Nanobody substitutions against a stress-response A/B barrel protein

The starting design is a nanobody that sits mainly across two helices of its target, a eukaryotic stress-response A/B barrel domain-containing protein.

Target: MAIRHVVMFQFVETATATQRQAVRDGLRALKARIPEIKAIQCNHDAGLQPTGNFDFCATVDFESINDYKVYQTHADHQQLIAEAIKPILKARAAVQFELE

Starting nanobody: QVQLQESGGGLVQPGGSLRLSCAASGRTDGITYSSWFRQAPGKEREFVATALASSSLRFYADSVQGRFTVSRDNAKNTVYLQMNSLKPEDTAVYYCAIYREESDDEEYEYWGQGTQVTVSS

Here is the predicted structure of the unmutated complex.
């Protein structure tokens, strides 16, 4: 059962451009590290709405629920969360849904 | 539009050290991260290490953790892999990959031709 994980972040106002870039680049680099990632796409909000949007979105595709769980608990993914994401994170929203 | 040249491979005894280099030329603006991979005969290509351009974060395969160090010299557009305490199991062709953001915010992958590392007594 294929799974799509979608996560959105709001960053604290004090987050620098370099800190925000490290989140995007770190997530994209996990593709090379974690073979269970079937596809990943992530970027900063495009600024098309004046208010209400989150700052960042990532979509990550997996071939199975087990592959998603490998990603979820992977040490390098957790390192990225602890060192790059959490220090600038204001809010997070996420969903995982089945792909047809 | 990006050319990669790996160097620094060779024959070394177990316990020895080598330093691999990957020099990028051409369109080198927008490099977001760089990775090393390796492929032994009859095996699939496997991940070795990653260095991000915008932070000090580094990722390593479990088999090389503590022995290999990846680093970048942004002024020279060069990525290094310092390989210490080499084992016969490290014998492989080592490939550099560079990931570059293009003007459409899409990320593109560029590969070098590889450099041979042989660890043998």
């Amino acid at each position: 059962m294929a799974i799509r994980h979608v996560v959105m972040f709001q960053f604290v106002e004090t987050a620098t451009a370099t800190q925000r870039q490290a989140v995007r680049d770190g997530l994209r680099a996990l593709k090379a590290r974690i073979p269970e990632i079937k596809a990943i796409q992530c970027n900063h909000d495009a600024g098309l709405q004046p208010t209400g949007n989150f700052d960042f979105c990532a979509t990550v595709d997996f071939e199975s629920i087990n592959d998603y769980k490998v990603y979820q608990t992977h040490a390098d993914h957790q390192q990225l969360i602890a060192e790059a994401i959490k220090p600038i994170l204001k809010a997070r929203a996420a969903v995982q849904f089945e792909l047809e | 539009q990006v050319q990669l040249q790996e160097s620094g491979g060779g024959l070394v005894q177990p316990g020895g050290s080598l330093r691999l280099s990957c020099a990028a030329s051409g369109r080198t603006d927008g490099i977001t991260y760089s990775s090393w991979f390796r492929q032994a005969p009859g095996k699939e290509r496997e991940f070795v290490a990653t260095a991000l351009a915008s932070s000090s974060l580094r990722f390593y395969a479990d088999s090389v953790q503590g022995r290999f160090t990846v680093s970048r010299d942004n002024a020279k557009n060069t990525v290094y892999l310092q390989m210490n305490s080499l084992k016969p199991e490290d014998t492989a062709v080592y490939y550099c990959a560079i990931y570059r953001e293009e003007s459409d915010d899409e990320e593109y992958e560029y590969w070098g031709q590889g450099t041979q590392v042989t660890v043998s007594s």

Residues are numbered sequentially along each chain, not by an antibody scheme. All structures and all shifts in binding described here are computed, and none has been checked by measurement.

In CDR1, T32 rests against target D25, and Y33 against target R28 and A29. In CDR2, L52 meets target G26, S54 hydrogen-bonds to target D25, L57 lies on target Q79, L80 and E83, and F59 bridges the helices at target A29, L30 and D76. Framework F47 covers target A32 and R33. Two salt bridges join framework D62 to target R33 and CDR3's E101 to target R24. Each new design is made from the best so far, the incumbent, and compared with it. All substitutions are in the nanobody.

What follows from Y to I at position 33, L to H at 52 and F to K at 59? Predicted affinity decreases sharply. The design has no reliable placement, so its new contacts are unknown. Both aromatic rings over target A29 are removed, and lysine may put positive charge near target R33.

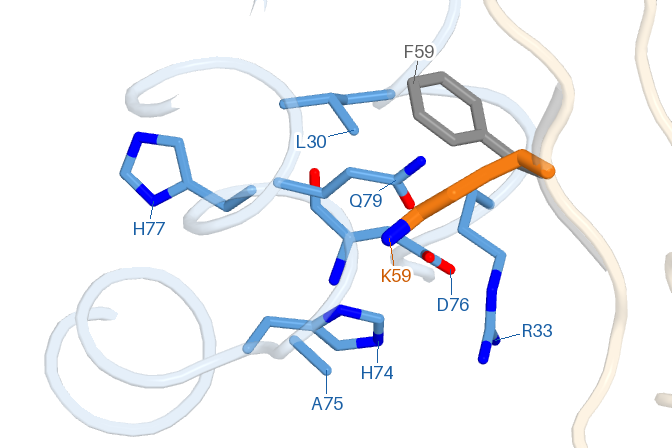
F to K at position 59, overlaid on the earlier pose near target L30, R33 and D76, with the old side chain gray, the new orange and target residues blue. Each close-up shows one of several predicted models, with close polar atoms joined by dashes; the text counts only contacts that most of the models share.

How does the design fare with Y to L at position 33, R to T at 58, E to Y at 101 and E to Q at 107? It is expected to be a much weaker binder, and its pose is uncertain. Positions 58 and 107 only graze the target in the incumbent. Leucine may not match the flat face that Y33 offers target R28, while tyrosine at 101 cannot form the salt bridge to target R24.

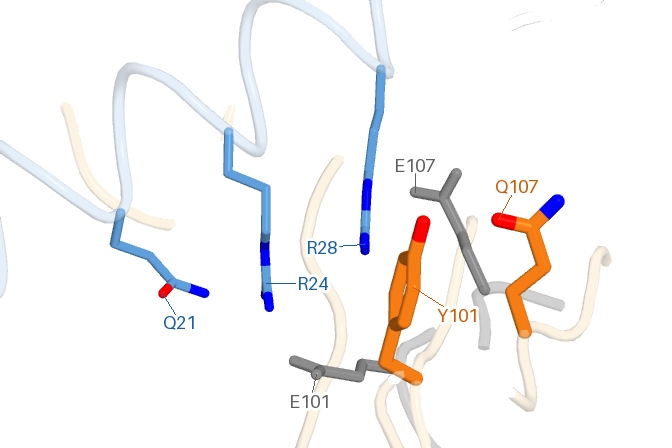
E to Y at position 101 and E to Q at 107, overlaid on the earlier pose near target Q21, R24 and R28.

What about Y to P at position 33, L to I at 52 and L to E at 57? The calculation strongly disfavors them and settles on no pose. Proline can constrain CDR1, and glutamate replaces a leucine lying against target L80 and E83, where an acid plausibly meets both a greasy surface and a like charge.

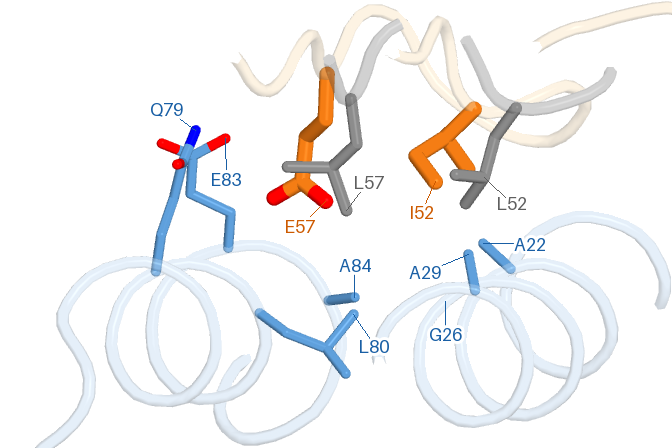
L to I at position 52 and L to E at 57, overlaid on the earlier pose near target G26, L80 and E83.

Suppose the substitutions are S to D at position 54, S to A at 55, F to M at 59 and E to P at 101? They are predicted to destabilize the complex greatly, leaving its geometry unresolved. Aspartate at 54 would face target D25, the serine's hydrogen-bond partner, and repulsion is one possible cause. The ring at 59 and salt bridge at 101 also disappear.

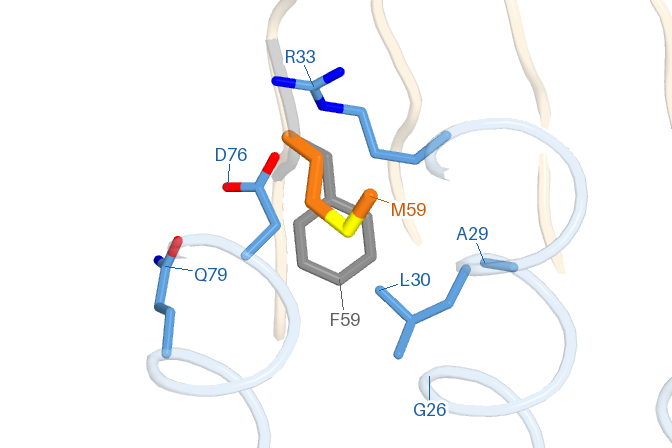
F to M at position 59, overlaid on the earlier pose near target A29, L30 and D76.

What is the effect of S to N at position 54, R to Y at 58 and E to Y at 107? Predicted affinity falls steeply, with no dependable pose. The old residues at 58 and 107 merely brush target Q79 and R28, so their contacts explain little. Asparagine may be too large for the serine's place beside target D25.

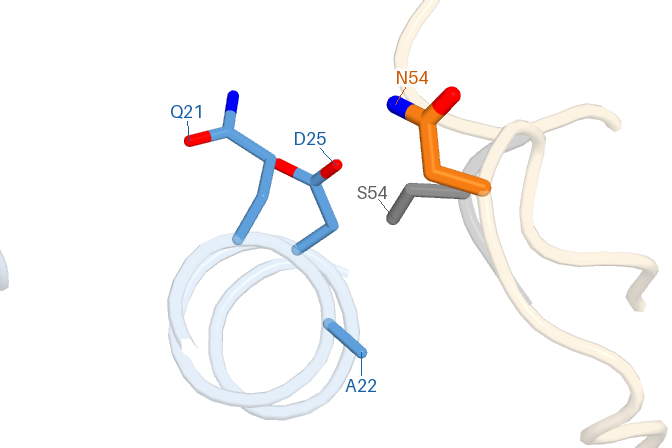
S to N at position 54, with target Q21, A22 and D25.

How do T to S at position 32, L to I at 52, A to V at 53 and E to L at 107 compare? Predicted affinity increases. S32 hydrogen-bonds to target D25, where threonine only rested against it. I52 shifts the contact from target G26 to D25 and A29, and L107 settles against target R28, probably along its hydrocarbon stem. Position 53 still makes no lasting contact, while E101 gains a second salt bridge, to target R28. Closer fitting along this helix may explain the gain, though no substitution is isolated. Isoleucine at 52 also appeared in a disfavored design, so its companions matter. This design becomes the incumbent, with all four carried forward.

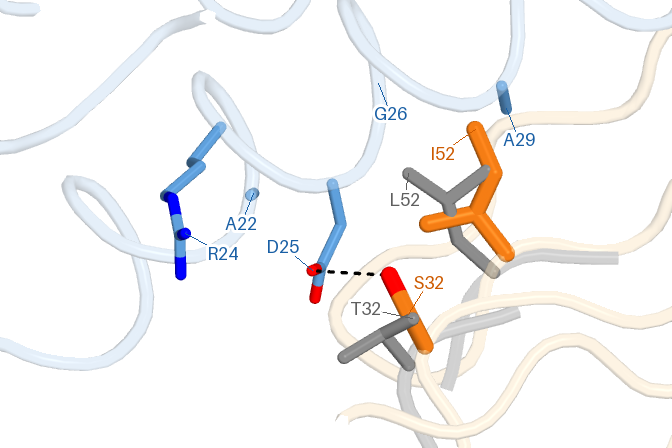
L to I at position 52 and T to S at 32, with target D25, G26 and A29.

What happens with S to D at position 32, T to L at 50 and D to S at 104? A much weaker binder is expected, with no trustworthy pose. Aspartate replaces a hydrogen-bond donor to target D25 with a like charge. Leucine may also crowd target A29, which T50 only skims; D104 has no steady contact to lose.

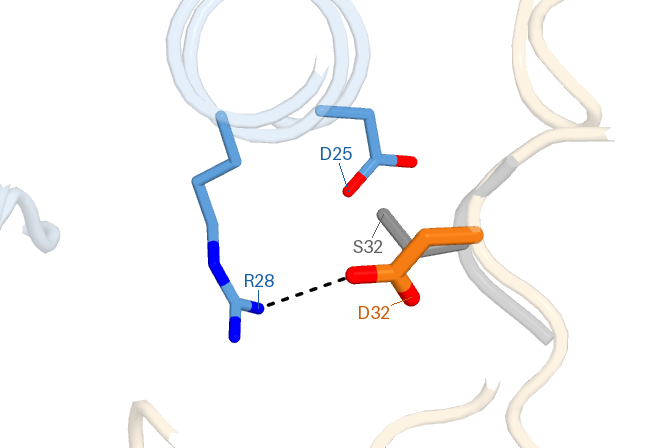
S to D at position 32, with target D25 and R28.

Where do I to N at position 52, S to F at 54 and D to Y at 105 lead? The design is heavily disfavored by the calculation and cannot be placed reliably. Incumbent S54 sits against target Q21 and A22 as well as D25, probably leaving little room for a ring. The nonpolar I52 goes too, as does D105, which hydrogen-bonds to target N43 on a strand.

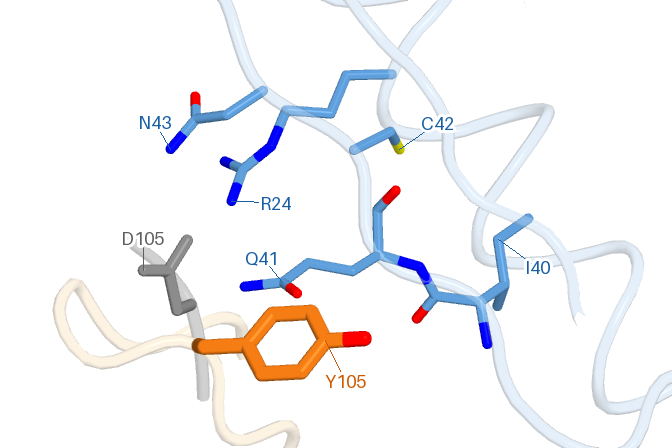
D to Y at position 105, overlaid on the earlier pose near target R24, Q41 and N43.

What results from F to Y at position 59, E to D at 101, D to N at 104 and E to R at 106? Predicted affinity decreases greatly. Y59 keeps the phenylalanine's contacts and adds a hydrogen bond to the backbone of target G26. D101 retains the salt bridges to target R24 and R28, but the shorter acid lies close to target D25. Positions 104 and 106 remain peripheral. Repulsion or the cost of burying a hydroxyl may contribute, but the contacts do not clearly account for so large a loss.

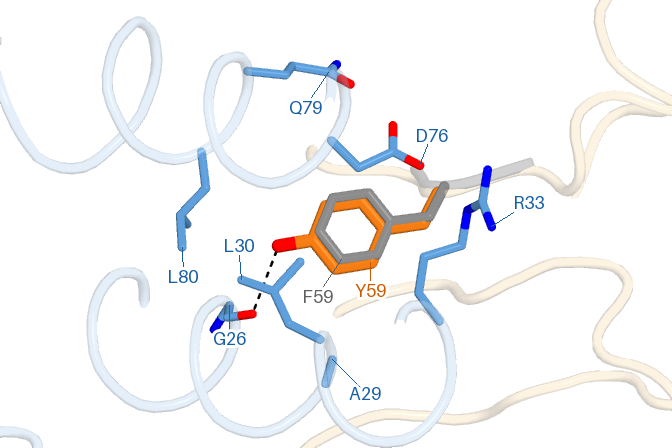
F to Y at position 59, with target G26, A29, L30, R33 and D76.

And I to Y at position 52, S to F at 54 and F to M at 59? The complex is predicted to be far less stable, and no clear pose emerges. Two rings replace smaller side chains close to the helix around target D25, which may cause crowding. Flexible methionine may also cover target A29 and L30 less well than phenylalanine.

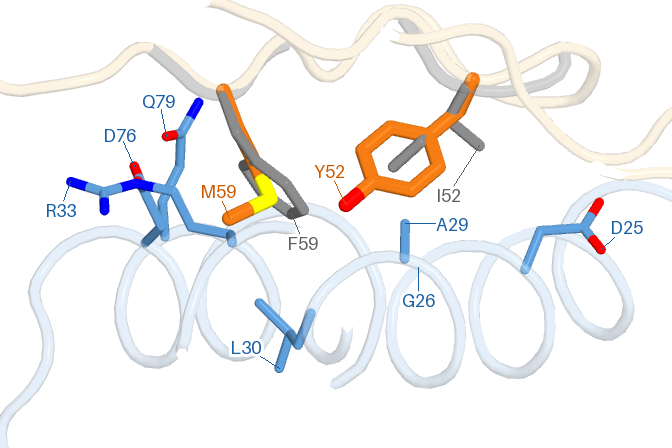
F to M at position 59 and I to Y at 52, overlaid on the earlier pose near target D25, A29 and L30.

How does the calculation treat Y to N at position 33, F to Y at 59, E to N at 101 and D to N at 104? It strongly disfavors the design, whose placement is doubtful. Small, polar asparagine is unlikely to reproduce Y33's cover over target R28 and A29. Both salt bridges from 101 are also forfeited, so the cause cannot be assigned.

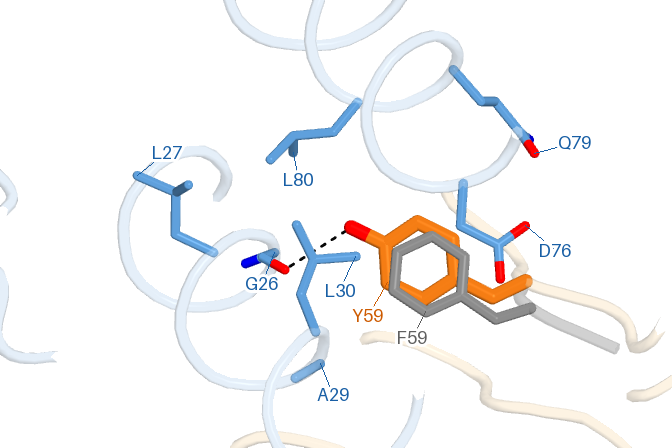
F to Y at position 59, with target G26, A29, L30 and L80.

What comes of S to P at position 35, F to D at 59 and D to Y at 105? The design is expected to bind far more weakly and lacks a credible pose. Aspartate puts a charge where F59 meets nonpolar target A29 and L30 and acidic D76, a likely mismatch. Proline could distort the backbone at 35, which lightly touches target A32, and target N43 loses its partner D105.

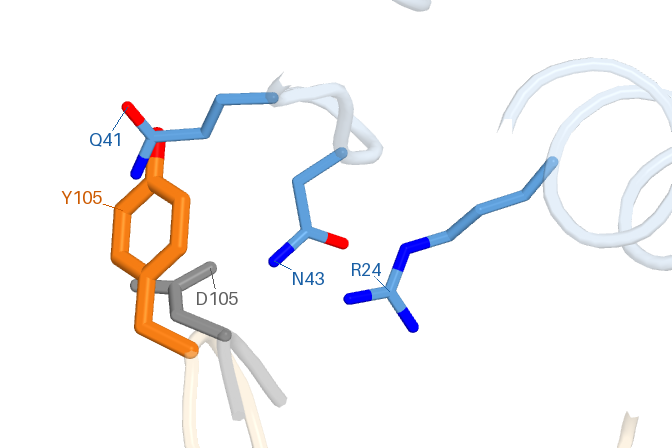
D to Y at position 105, overlaid on the earlier pose near target R24, Q41 and N43.

What if the design takes F to Y at position 59, E to S at 101, D to N at 105 and L to M at 107? Predicted affinity drops markedly, and the pose is undetermined. The CDR3 contacts with target R24, R28 and N43 are all altered at once. Tyrosine at 59 recurs, hinting that its hydroxyl is unhelpful, although it is never tested alone.

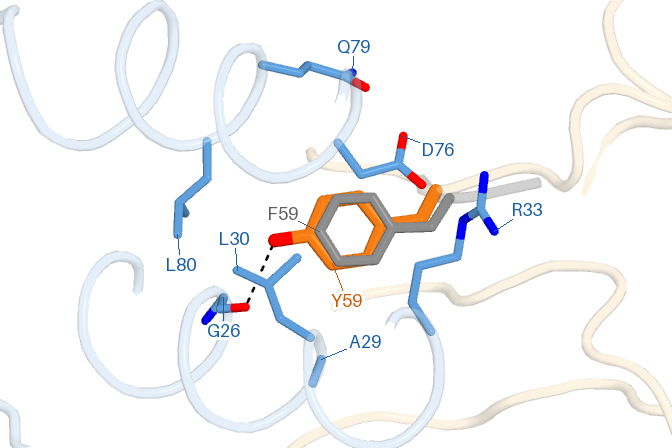
F to Y at position 59, with target G26, L30, R33 and D76.

How does the complex respond to Y to S at position 33, S to G at 35, I to Y at 52 and S to T at 54? It is predicted to be severely destabilized, with no firm arrangement. CDR1 loses the ring that lies on target R28 and A29, while CDR2 gains bulk beside target D25. Threonine keeps a hydroxyl, but its extra methyl may fit poorly.

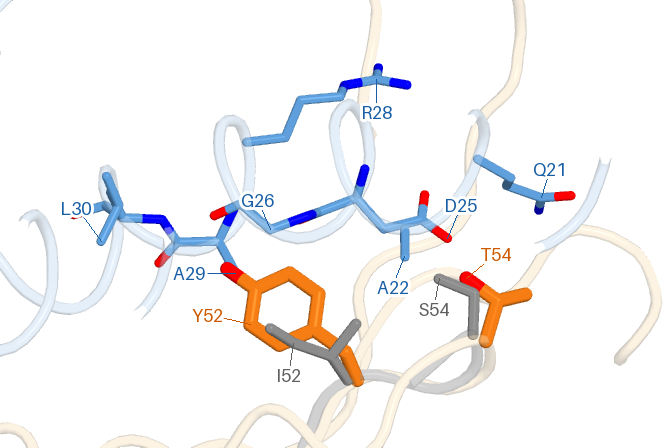
I to Y at position 52 and S to T at 54, overlaid on the earlier pose near target A22, D25 and A29.

What do S to A at position 54, E to R at 101 and L to E at 107 produce? The design is expected to be a stronger binder. A54 keeps the contacts with target Q21 and A22 without serine's hydrogen bond to D25. S32 also trades its hydrogen bond to target D25 for simple packing, and framework F37 now meets target A32. R101 gives up both salt bridges and sits near the like-charged target R24, while E107 leaves target R28 and approaches the like-charged D25. Better nonpolar fit may compensate, but the contacts do not really explain the gain. They do suggest that lost salt bridges at 101 need not explain earlier losses. All three substitutions pass into the new incumbent.

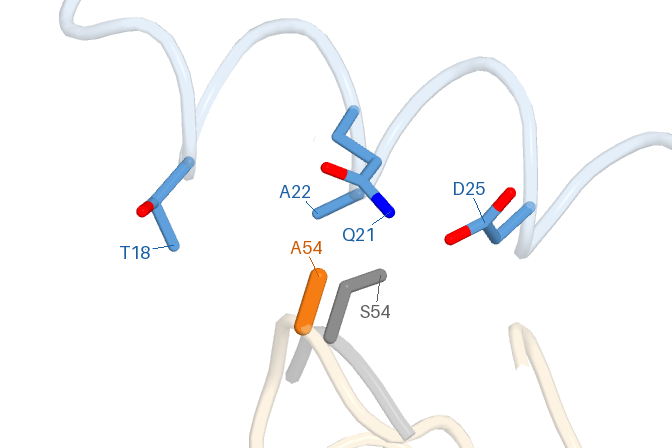
S to A at position 54, with target Q21, A22 and D25.

What is the outcome of Y to A at position 33, T to I at 50, S to G at 55 and F to R at 59? The calculation disfavors it by a wide margin and finds no convincing pose. Positions 50 and 55 scarcely reach the target, so losing both rings over target A29 seems the likelier cause. Arginine could pair with target D76 but would also border R33.

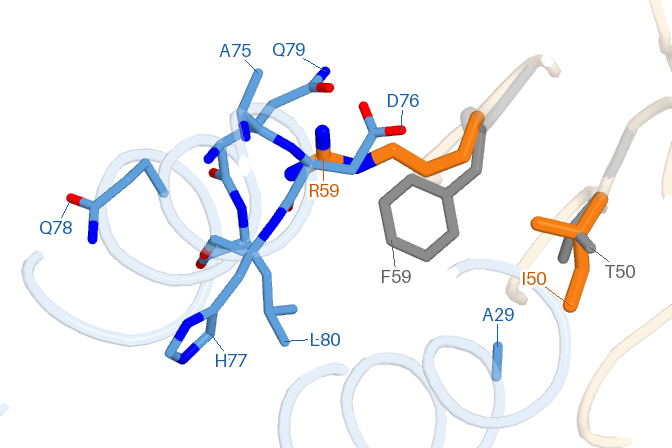
F to R at position 59 and T to I at 50, overlaid on the earlier pose near target A29, D76 and L80.

What about S to H at position 32, Y to W at 33, R to N at 58 and F to R at 59? Predicted affinity decreases drastically, and the contacts cannot be read with confidence. Tryptophan keeps 33 aromatic, but it and histidine add bulk against target D25, R28 and A29. Arginine again puts a charge where F59 covers target L30.

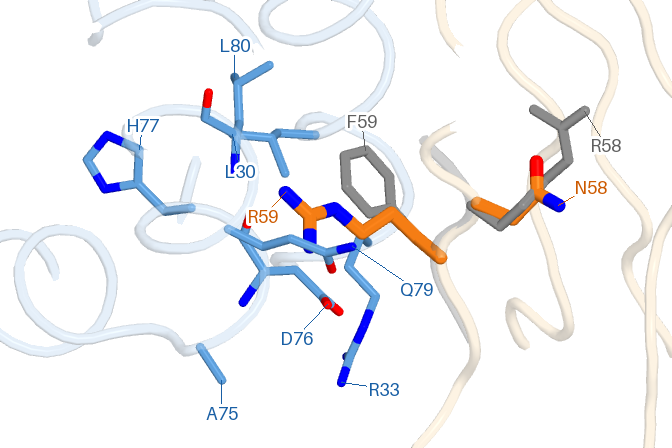
F to R at position 59 and R to N at 58, overlaid on the earlier pose near target L30, R33, D76 and Q79.

How do S to R at position 32, Y to G at 33, I to M at 52 and L to Q at 57 fare? A far weaker binder is expected, with no secure pose. Arginine could complement target D25, and methionine keeps 52 nonpolar. However, glycine removes the side chain over target R28 and A29, and glutamine offers target L80 a polar partner, either of which may outweigh any benefit.

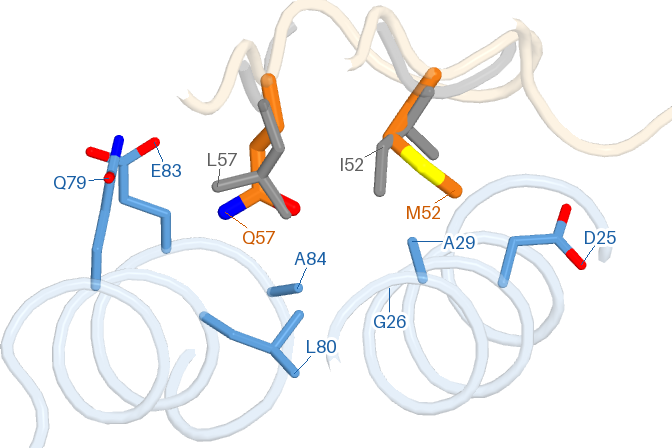
L to Q at position 57 and I to M at 52, overlaid on the earlier pose near target D25, L80 and E83.

The best design overall is the incumbent, which differs from the start in carrying S32, I52, V53, A54, R101 and E107. Its predicted affinity is far higher than the start's, and its interface is modelled with confidence.

Best design: QVQLQESGGGLVQPGGSLRLSCAASGRTDGISYSSWFRQAPGKEREFVATAIVASSLRFYADSVQGRFTVSRDNAKNTVYLQMNSLKPEDTAVYYCAIYRRESDDEEYEYWGQGTQVTVSS

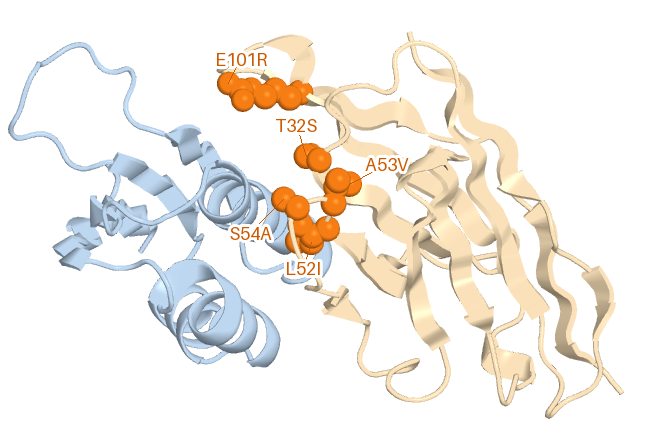
The whole final complex, with the target pale blue, the nanobody pale orange and side chains that differ from the start as orange spheres.

The predictions favor a largely nonpolar nanobody surface across the target's two helices. They keep Y33 over target R28 and A29, F59 against target A29, L30, R33 and D76, and L57 on target Q79, L80 and E83. Every design replacing one of these is disfavored, though always alongside other substitutions. Framework F37 and F47 cover target A32, while target R33 takes a salt bridge from D62 and a hydrogen bond from the backbone of Y60. The backbone of D104 hydrogen-bonds to target N43.

Near target Q21, A22 and D25, the predictions favor compact side chains: serine at 32, branched nonpolar isoleucine at 52, and alanine at 54. They argue against acids or bulk at these positions, charges at 57 and 59, and loss of the tyrosine at 33. Charge preferences at 101 and 107 remain unclear, since the best design leaves both near like charges. Overall, the calculation appears to reward close fit on the helices more consistently than extra hydrogen bonds or salt bridges.